A glutamate stood out from a helix of our target, with a binder arginine pairing with its charge and hydrophobic side chains resting against it. The target was AdhR, an HTH-type transcriptional regulator from Bacillota, and our 80-residue minibinder met it through an N-terminal loop and helices 1 and 3.

Here is the target: MFSMNETCKLTNMTYETLKYYCNEGLIHNVKRDKNNYRIFDDKDISWIKSLSCLKQCGMGISEMKQYVQLCMEGDTSIPKRQAILDHKKILLVAKLKEIEESLQFIETKQQFYKDVITGKVTTKGSND

And here is the starting binder: GDQLEPGVTEEEDDESDKYIALLFKAQDANDIAGAVEILRQRVRRLPSPVFAERGKNFLVQERRPELAVAYLALVAEANQ

Backbone model:
């Protein structure tokens, strides 16, 4: 069993974010010790790490609440959960393509400057 | 409750929760000006160094380093 502070360290979360997730019901069945402090088990740790992954995929808090609610509904909601994840995958693939295009532009510019340095081309009349 | 840092009251911690919730709401709405105003209110209501550090760390983890810089500037102004 892990305290709030231990859980923050294990999941790489701030106390503020973890407390907010607890208060908003993003972590279900949070247990308390004899002093009424929150305690977390290994299943809770894995769940909290999954929430961090969803956020990294671009989910805002409202989307995360929707996804978590669907998880609580059991297996009948799996098609709706798949639809949410499919949409996020499409957005991430589009963003990856944008990053790849930006990298290609930089590589083209780097090669042009190498060619200037080696005397293959001149910058006269160039917009660099 | 949870076990609080030395020198932090439960009332201050509850007040901090209010601003964190508002900052998440502003983030979902992409409301930058609103986020800055929430941070200004937080500085006024929670002036101690522990809340300045916690707020900065939260904003950095939320990948909002520009808001973390603005927040620390607001903290510095309040101390002058």

That glutamate was target E16. Every structure and outcome I describe was computed, so take each as plausible but untested. Mutations were always in the binder, made on the best design so far, which I will call the parent.

## Variant 1: D17A and Q61N

Against the target, D17A with Q61N was predicted to perform better than the starting design. On helix 1, alanine still touched target K19, while the salt bridge passed to binder D14, perhaps making the old charge dispensable. On helix 3, the shorter asparagine kept a hydrogen bond to the backbone of target N12 and contact with T14, giving up M13 and the T14 backbone bond. This pair became the parent.

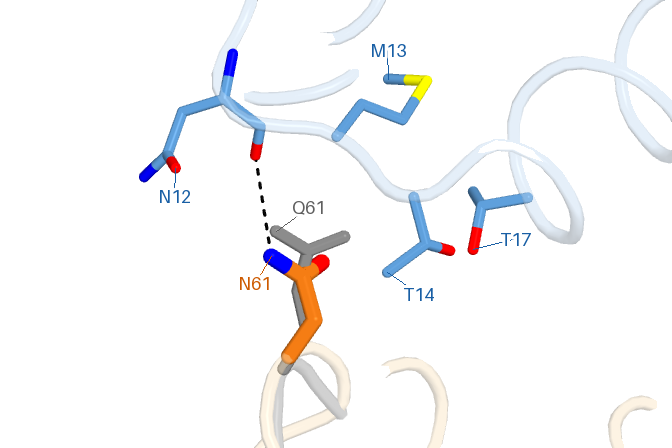
Q61N beside target N12, M13 and T14, with the old side chain gray, the new one orange and target residues blue. The close-ups each come from a single predicted structure, whose polar contacts are dashed; only those that persist from model to model count as bonds in the text.

## Variant 2: D2I and R42G

For D2I with R42G, predicted affinity was badly compromised. In the loop, binder D2 had touched target M4 and held R38 by a salt bridge and a backbone hydrogen bond. Isoleucine lay against target Y37 instead. On helix 2, glycine removed a faint contact with target E16. Binder F58 also left E16, and N61 lost its backbone bond, suggesting a wider disturbance.

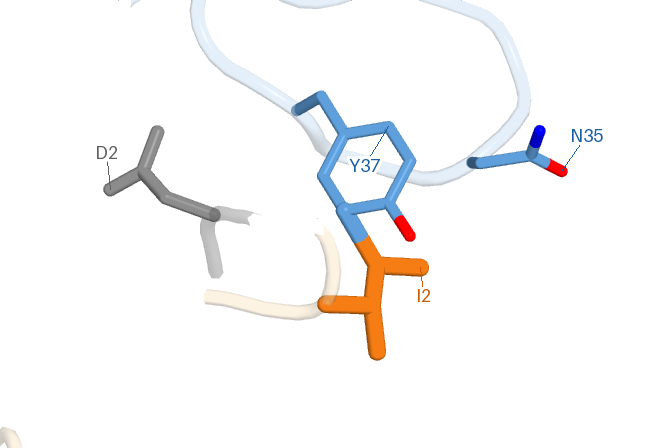
D2I near target N35 and Y37, with the old binder laid onto the new pose.

## Variant 3: A17N and F58L

With A17N and F58L, the modelled complex seemed more loosely bound. Asparagine added hydrogen bonds to target N23 and the E16 backbone, but on helix 3, leucine only grazed the E16 that phenylalanine had covered. Binder R42 gained a salt bridge there, while D28 lost a bond to target S62. The new polar contacts apparently could not repay the losses.

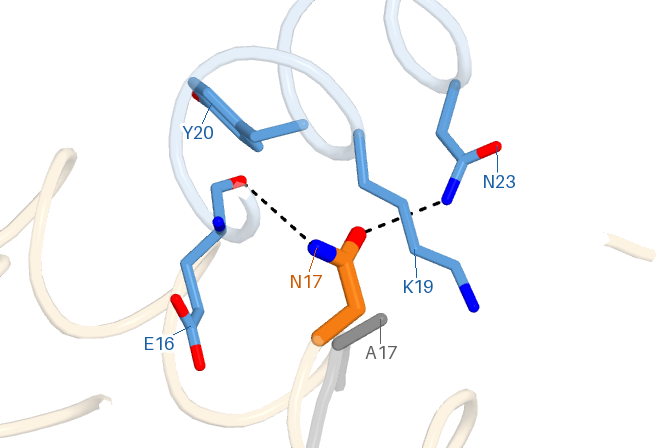
A17N among target E16, K19, Y20 and N23.

## Variant 4: L4M and D28N

The L4M and D28N variant was expected to lose a great deal of affinity. Either side chain at loop position 4 merely brushed target Y15. On helix 1, however, D28 had hydrogen-bonded to target S62 and the backbone of I61 and S62, whereas asparagine hardly reached G60. A carboxylate suits backbone NH groups, which may explain why a similarly sized amide fell short.

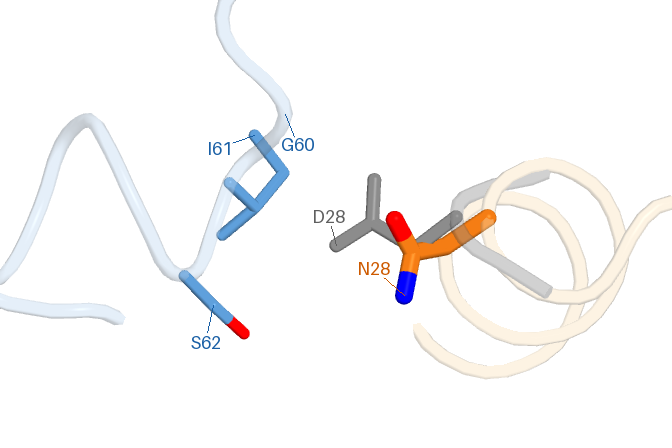
D28N beside target G60, I61 and S62.

## Variant 5: Q3V and D13E

Introduced into the parent, Q3V and D13E produced a loss in computed binding. Valine preserved the loop's contact with target Y37. On helix 1, D13 had hydrogen-bonded to target Y15 and paired with K19, but glutamate scarcely met either, and binder D14 lost its bridge too. The charge was unchanged, so length may have mattered.

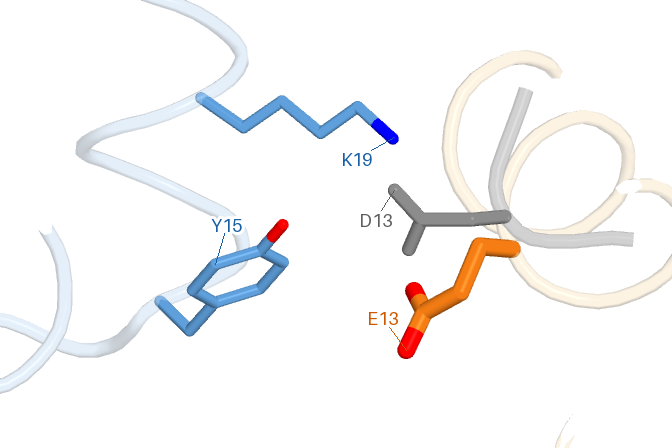
D13E beside target Y15 and K19.

## Variant 6: A21P and D28Q

A21P with D28Q was predicted to be a far worse binder. Proline still touched target Y20, as alanine had, but proline tends to distort helices. Glutamine abandoned the aspartate's hold on target G60 through S62. Despite some new contacts elsewhere, binder F24 left target I61, and binder R54 lost its bridge to target E16. Either mutation could have been responsible.

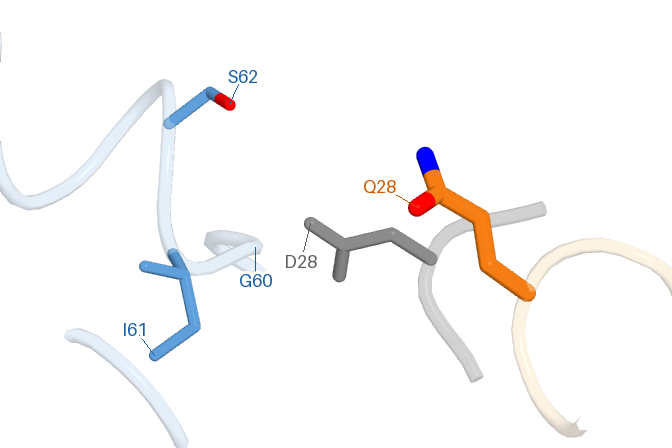
D28Q near target G60, I61 and S62.

## Variant 7: D13Y and D28M

D13Y with D28M performed far worse than the parent in the prediction. Bulky, uncharged residues replaced the aspartates that had held target Y15 and K19 at one end of helix 1, and I61 and S62 at the other. The binder could not be placed reliably, so I cannot describe new contacts.

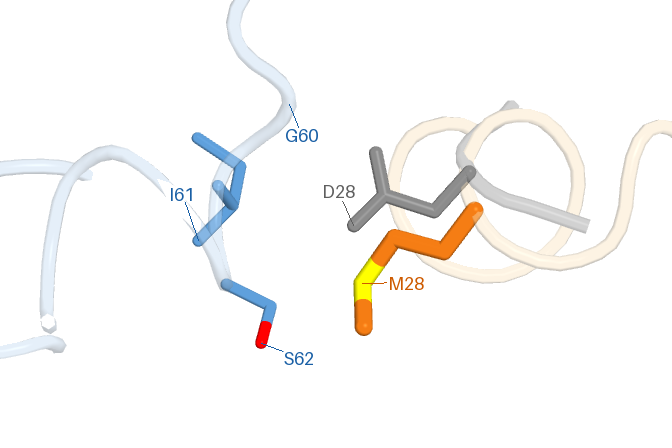
D28M with target G60, I61 and S62.

## Variant 8: A17Q and K56D

Computed affinity was compromised for A17Q with K56D. Glutamine kept alanine's contact with target K19 and added bonds to the backbone of E16 and Y20. Position 56, on helix 3, had no lasting target contact either way. Elsewhere, salt bridges were exchanged and binder F58 slipped off target E16. The contacts offered no clear explanation.

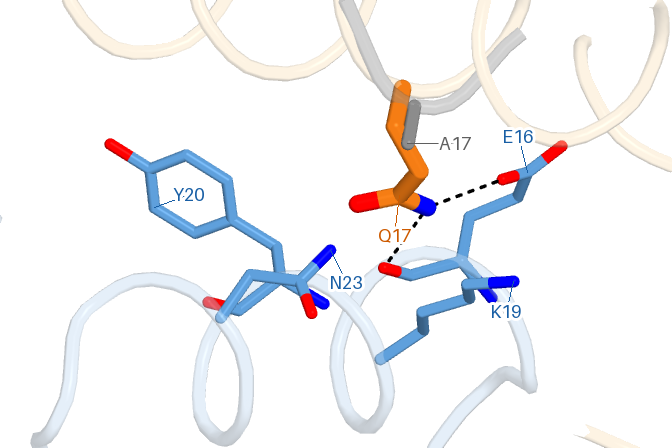
A17Q among target E16, K19, Y20 and N23.

## Variant 9: D2Q and R42S

With D2Q and R42S, the modelled complex seemed about as tightly bound, and the parent stayed. Glutamine gave up target R38 but kept M4 and reached Y15; serine dropped arginine's slight contact with target E16. So the R38 salt bridge looked dispensable, and variant 2 may have suffered more from introducing isoleucine or a helix-loosening glycine.

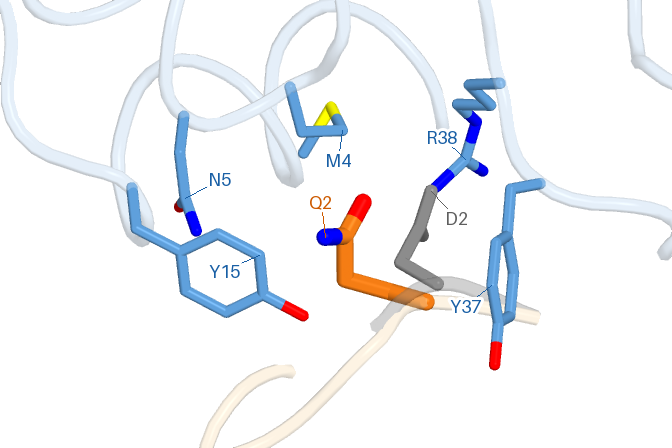
D2Q among target M4, Y15, Y37 and R38.

## Variant 10: F24I and Q27W

The F24I and Q27W variant was expected to lose affinity. On helix 1, phenylalanine had spanned target T17, Y20 and I61, while isoleucine reached only Y20. Tryptophan found no stable partner where glutamine had skimmed target K55. Neighbouring binder D28 lost much of its grip, so these positions may help to seat it.

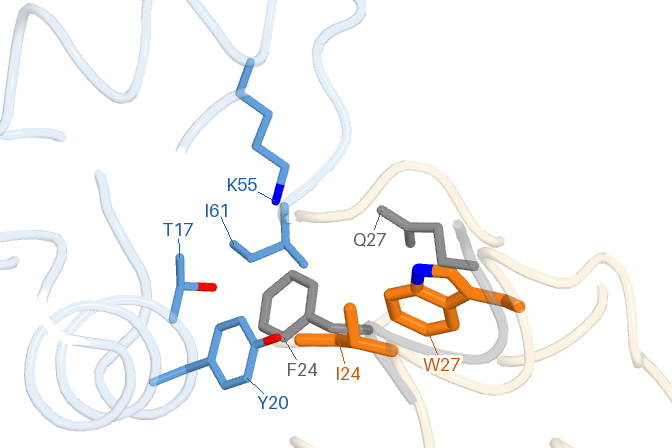
F24I and Q27W near target T17, Y20, K55 and I61.

## Variant 11: G1A and R63A

In the parent, G1A and R63A produced a loss in predicted binding. Both lay in loops. The first residue kept its backbone bond to target R32, and removing the arginine cost only a glancing contact with target Q56. These small changes did not explain the result.

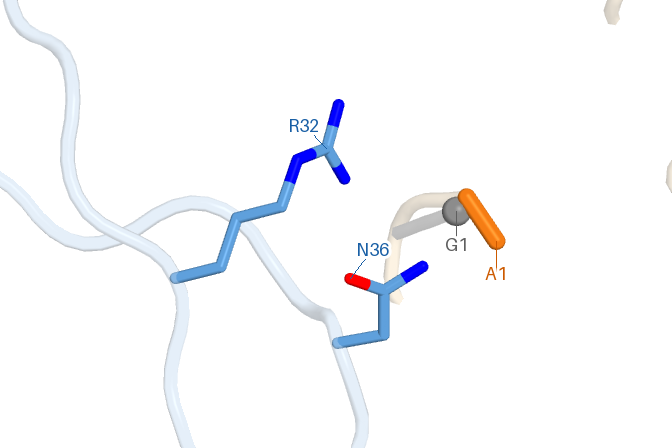
G1A beside target R32 and N36.

## Variant 12: S16N and E62Q

S16N with E62Q was, by prediction, probably a better binder. On helix 1, asparagine hydrogen-bonded to target E16, which serine had not engaged. On helix 3, glutamine traded a salt bridge with target K55 for a hydrogen bond to T17. Binder D2 also replaced D14 at target K19. Neutral amides may suit the surroundings of that acidic E16. Both mutations were carried into the new parent.

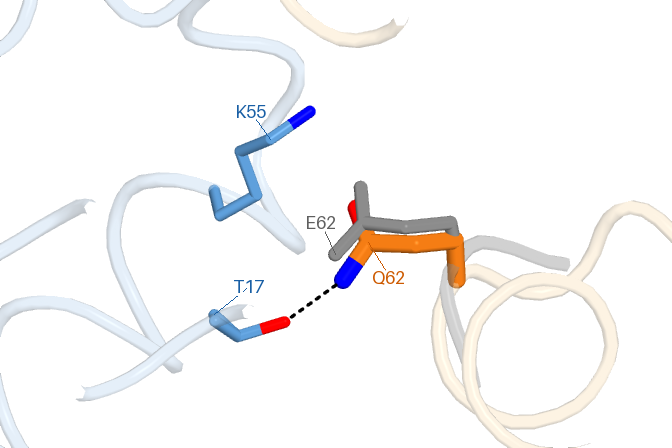
E62Q with target T17 and K55.

## Variant 13: N61Y and R63Y

Against the target, N61Y with R63Y was predicted to perform worse than this new parent. Neither tyrosine settled on the target, so asparagine's contacts with target N12 and T14 vanished, along with arginine's light touch on Q56. A ring probably fitted poorly where a small amide had reached the backbone.

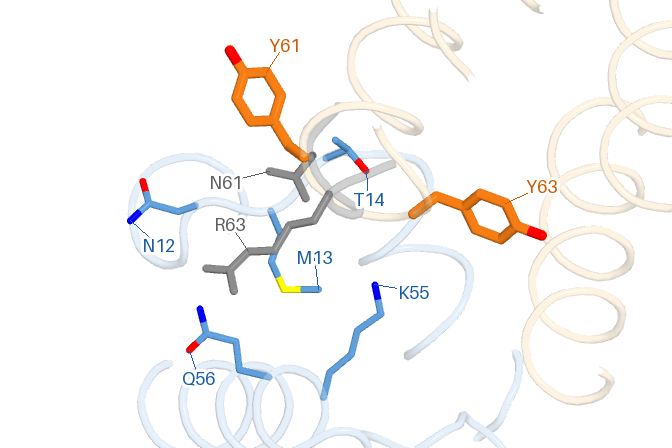
N61Y and R63Y near target N12, T14 and Q56.

## Variant 14: Q3R and N16A

For Q3R with N16A, modelled affinity fell. Arginine lay against target Y37 as glutamine had, but alanine could not hydrogen-bond to target E16, and binder Q62 lost its bond to target T17. Both amide bonds from variant 12 were gone, supporting their value without isolating it.

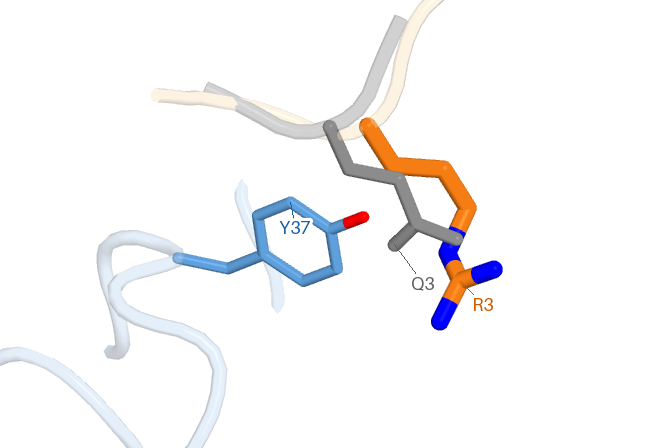
Q3R beside target Y37.

## Variant 15: Q3W and F58R

With Q3W and F58R, the computed complex seemed much more loosely bound. The original residues had rested on target Y37 and E16, respectively, and no dependable arrangement emerged for their replacements. Arginine near glutamate sounds attractive, but it may have sacrificed useful aromatic packing, or tryptophan may have crowded the loop.

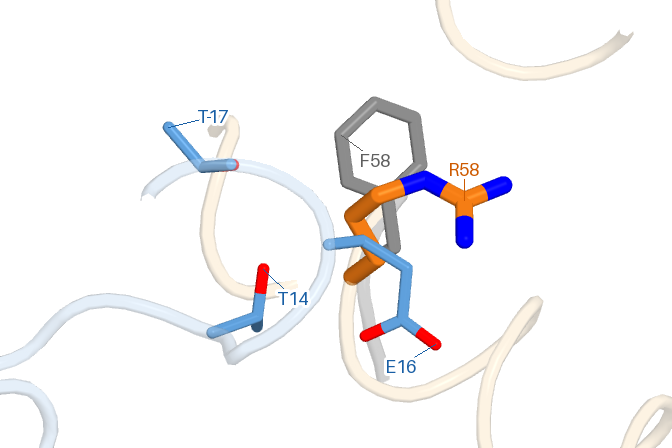
F58R near target T14, E16 and T17, with the variant laid onto the parent's pose.

## Variant 16: F24L and D28G

The F24L and D28G variant was expected to lose affinity heavily. It removed both the ring spanning target T17, Y20 and I61 and the carboxylate holding the I61 and S62 backbone. Its position on the target was uncertain, plausibly because this end of helix 1 had lost its anchors.

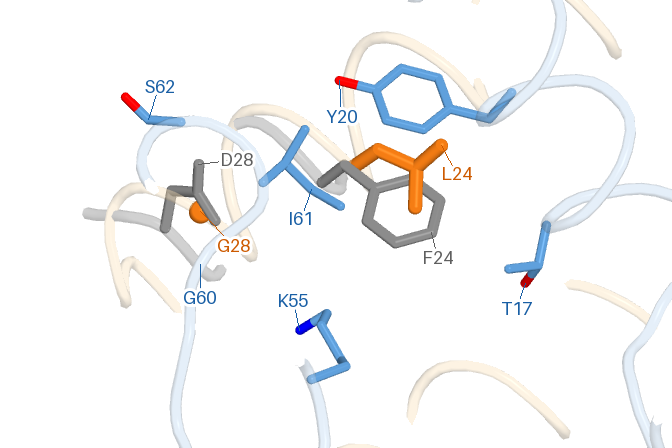
F24L and D28G near target Y20, I61 and S62, with the variant laid onto the parent's pose.

## Variant 17: D13I and A21T

Introduced into the parent, D13I and A21T produced a large loss in predicted binding. Isoleucine still touched target Y15 and K19, but without aspartate's hydrogen bond or salt bridge. Threonine kept alanine's contact with target Y20, while binder G1 released target R32. Lost polar pairing was a likely cause, though both β-branched replacements could also have strained helix 1.

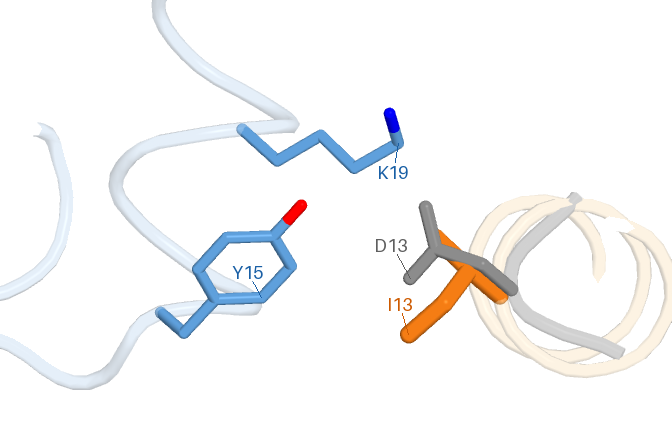
D13I beside target Y15 and K19.

## What AdhR wanted from a binder

The best predicted design was variant 12, carrying S16N, D17A, Q61N and E62Q: GDQLEPGVTEEEDDENAKYIALLFKAQDANDIAGAVEILRQRVRRLPSPVFAERGKNFLVNQRRPELAVAYLALVAEANQ

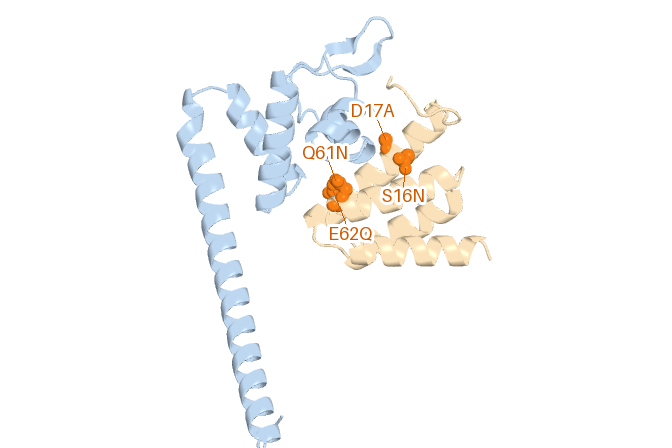
The final complex, with the target pale blue, the binder pale orange and side chains changed from the start as orange spheres.

Mutations came in pairs, so the lessons for single positions are inferences. On binder helix 1, the predictions favored aspartate at 13 for target Y15 and K19, and aspartate at 28 for the target backbone at I61 and S62. Between them, they favored alanines at 17 and 21, and phenylalanine at 24 across target T17, Y20 and I61.

Our opening glutamate, target E16, ended up surrounded by binder N16, I20, R54 and F58, which combined a hydrogen bond, a salt bridge and hydrophobic cover. On helix 3, the predictions favored the amides N61 and Q62, reaching target N12 and T17.

They disfavored lengthening or neutralizing D13, replacing D28, removing either phenylalanine, and putting proline or glycine into helices. Every variant that introduced a large aromatic residue was also predicted to bind worse, and extra hydrogen bonds were no guarantee of a gain when existing contacts slipped.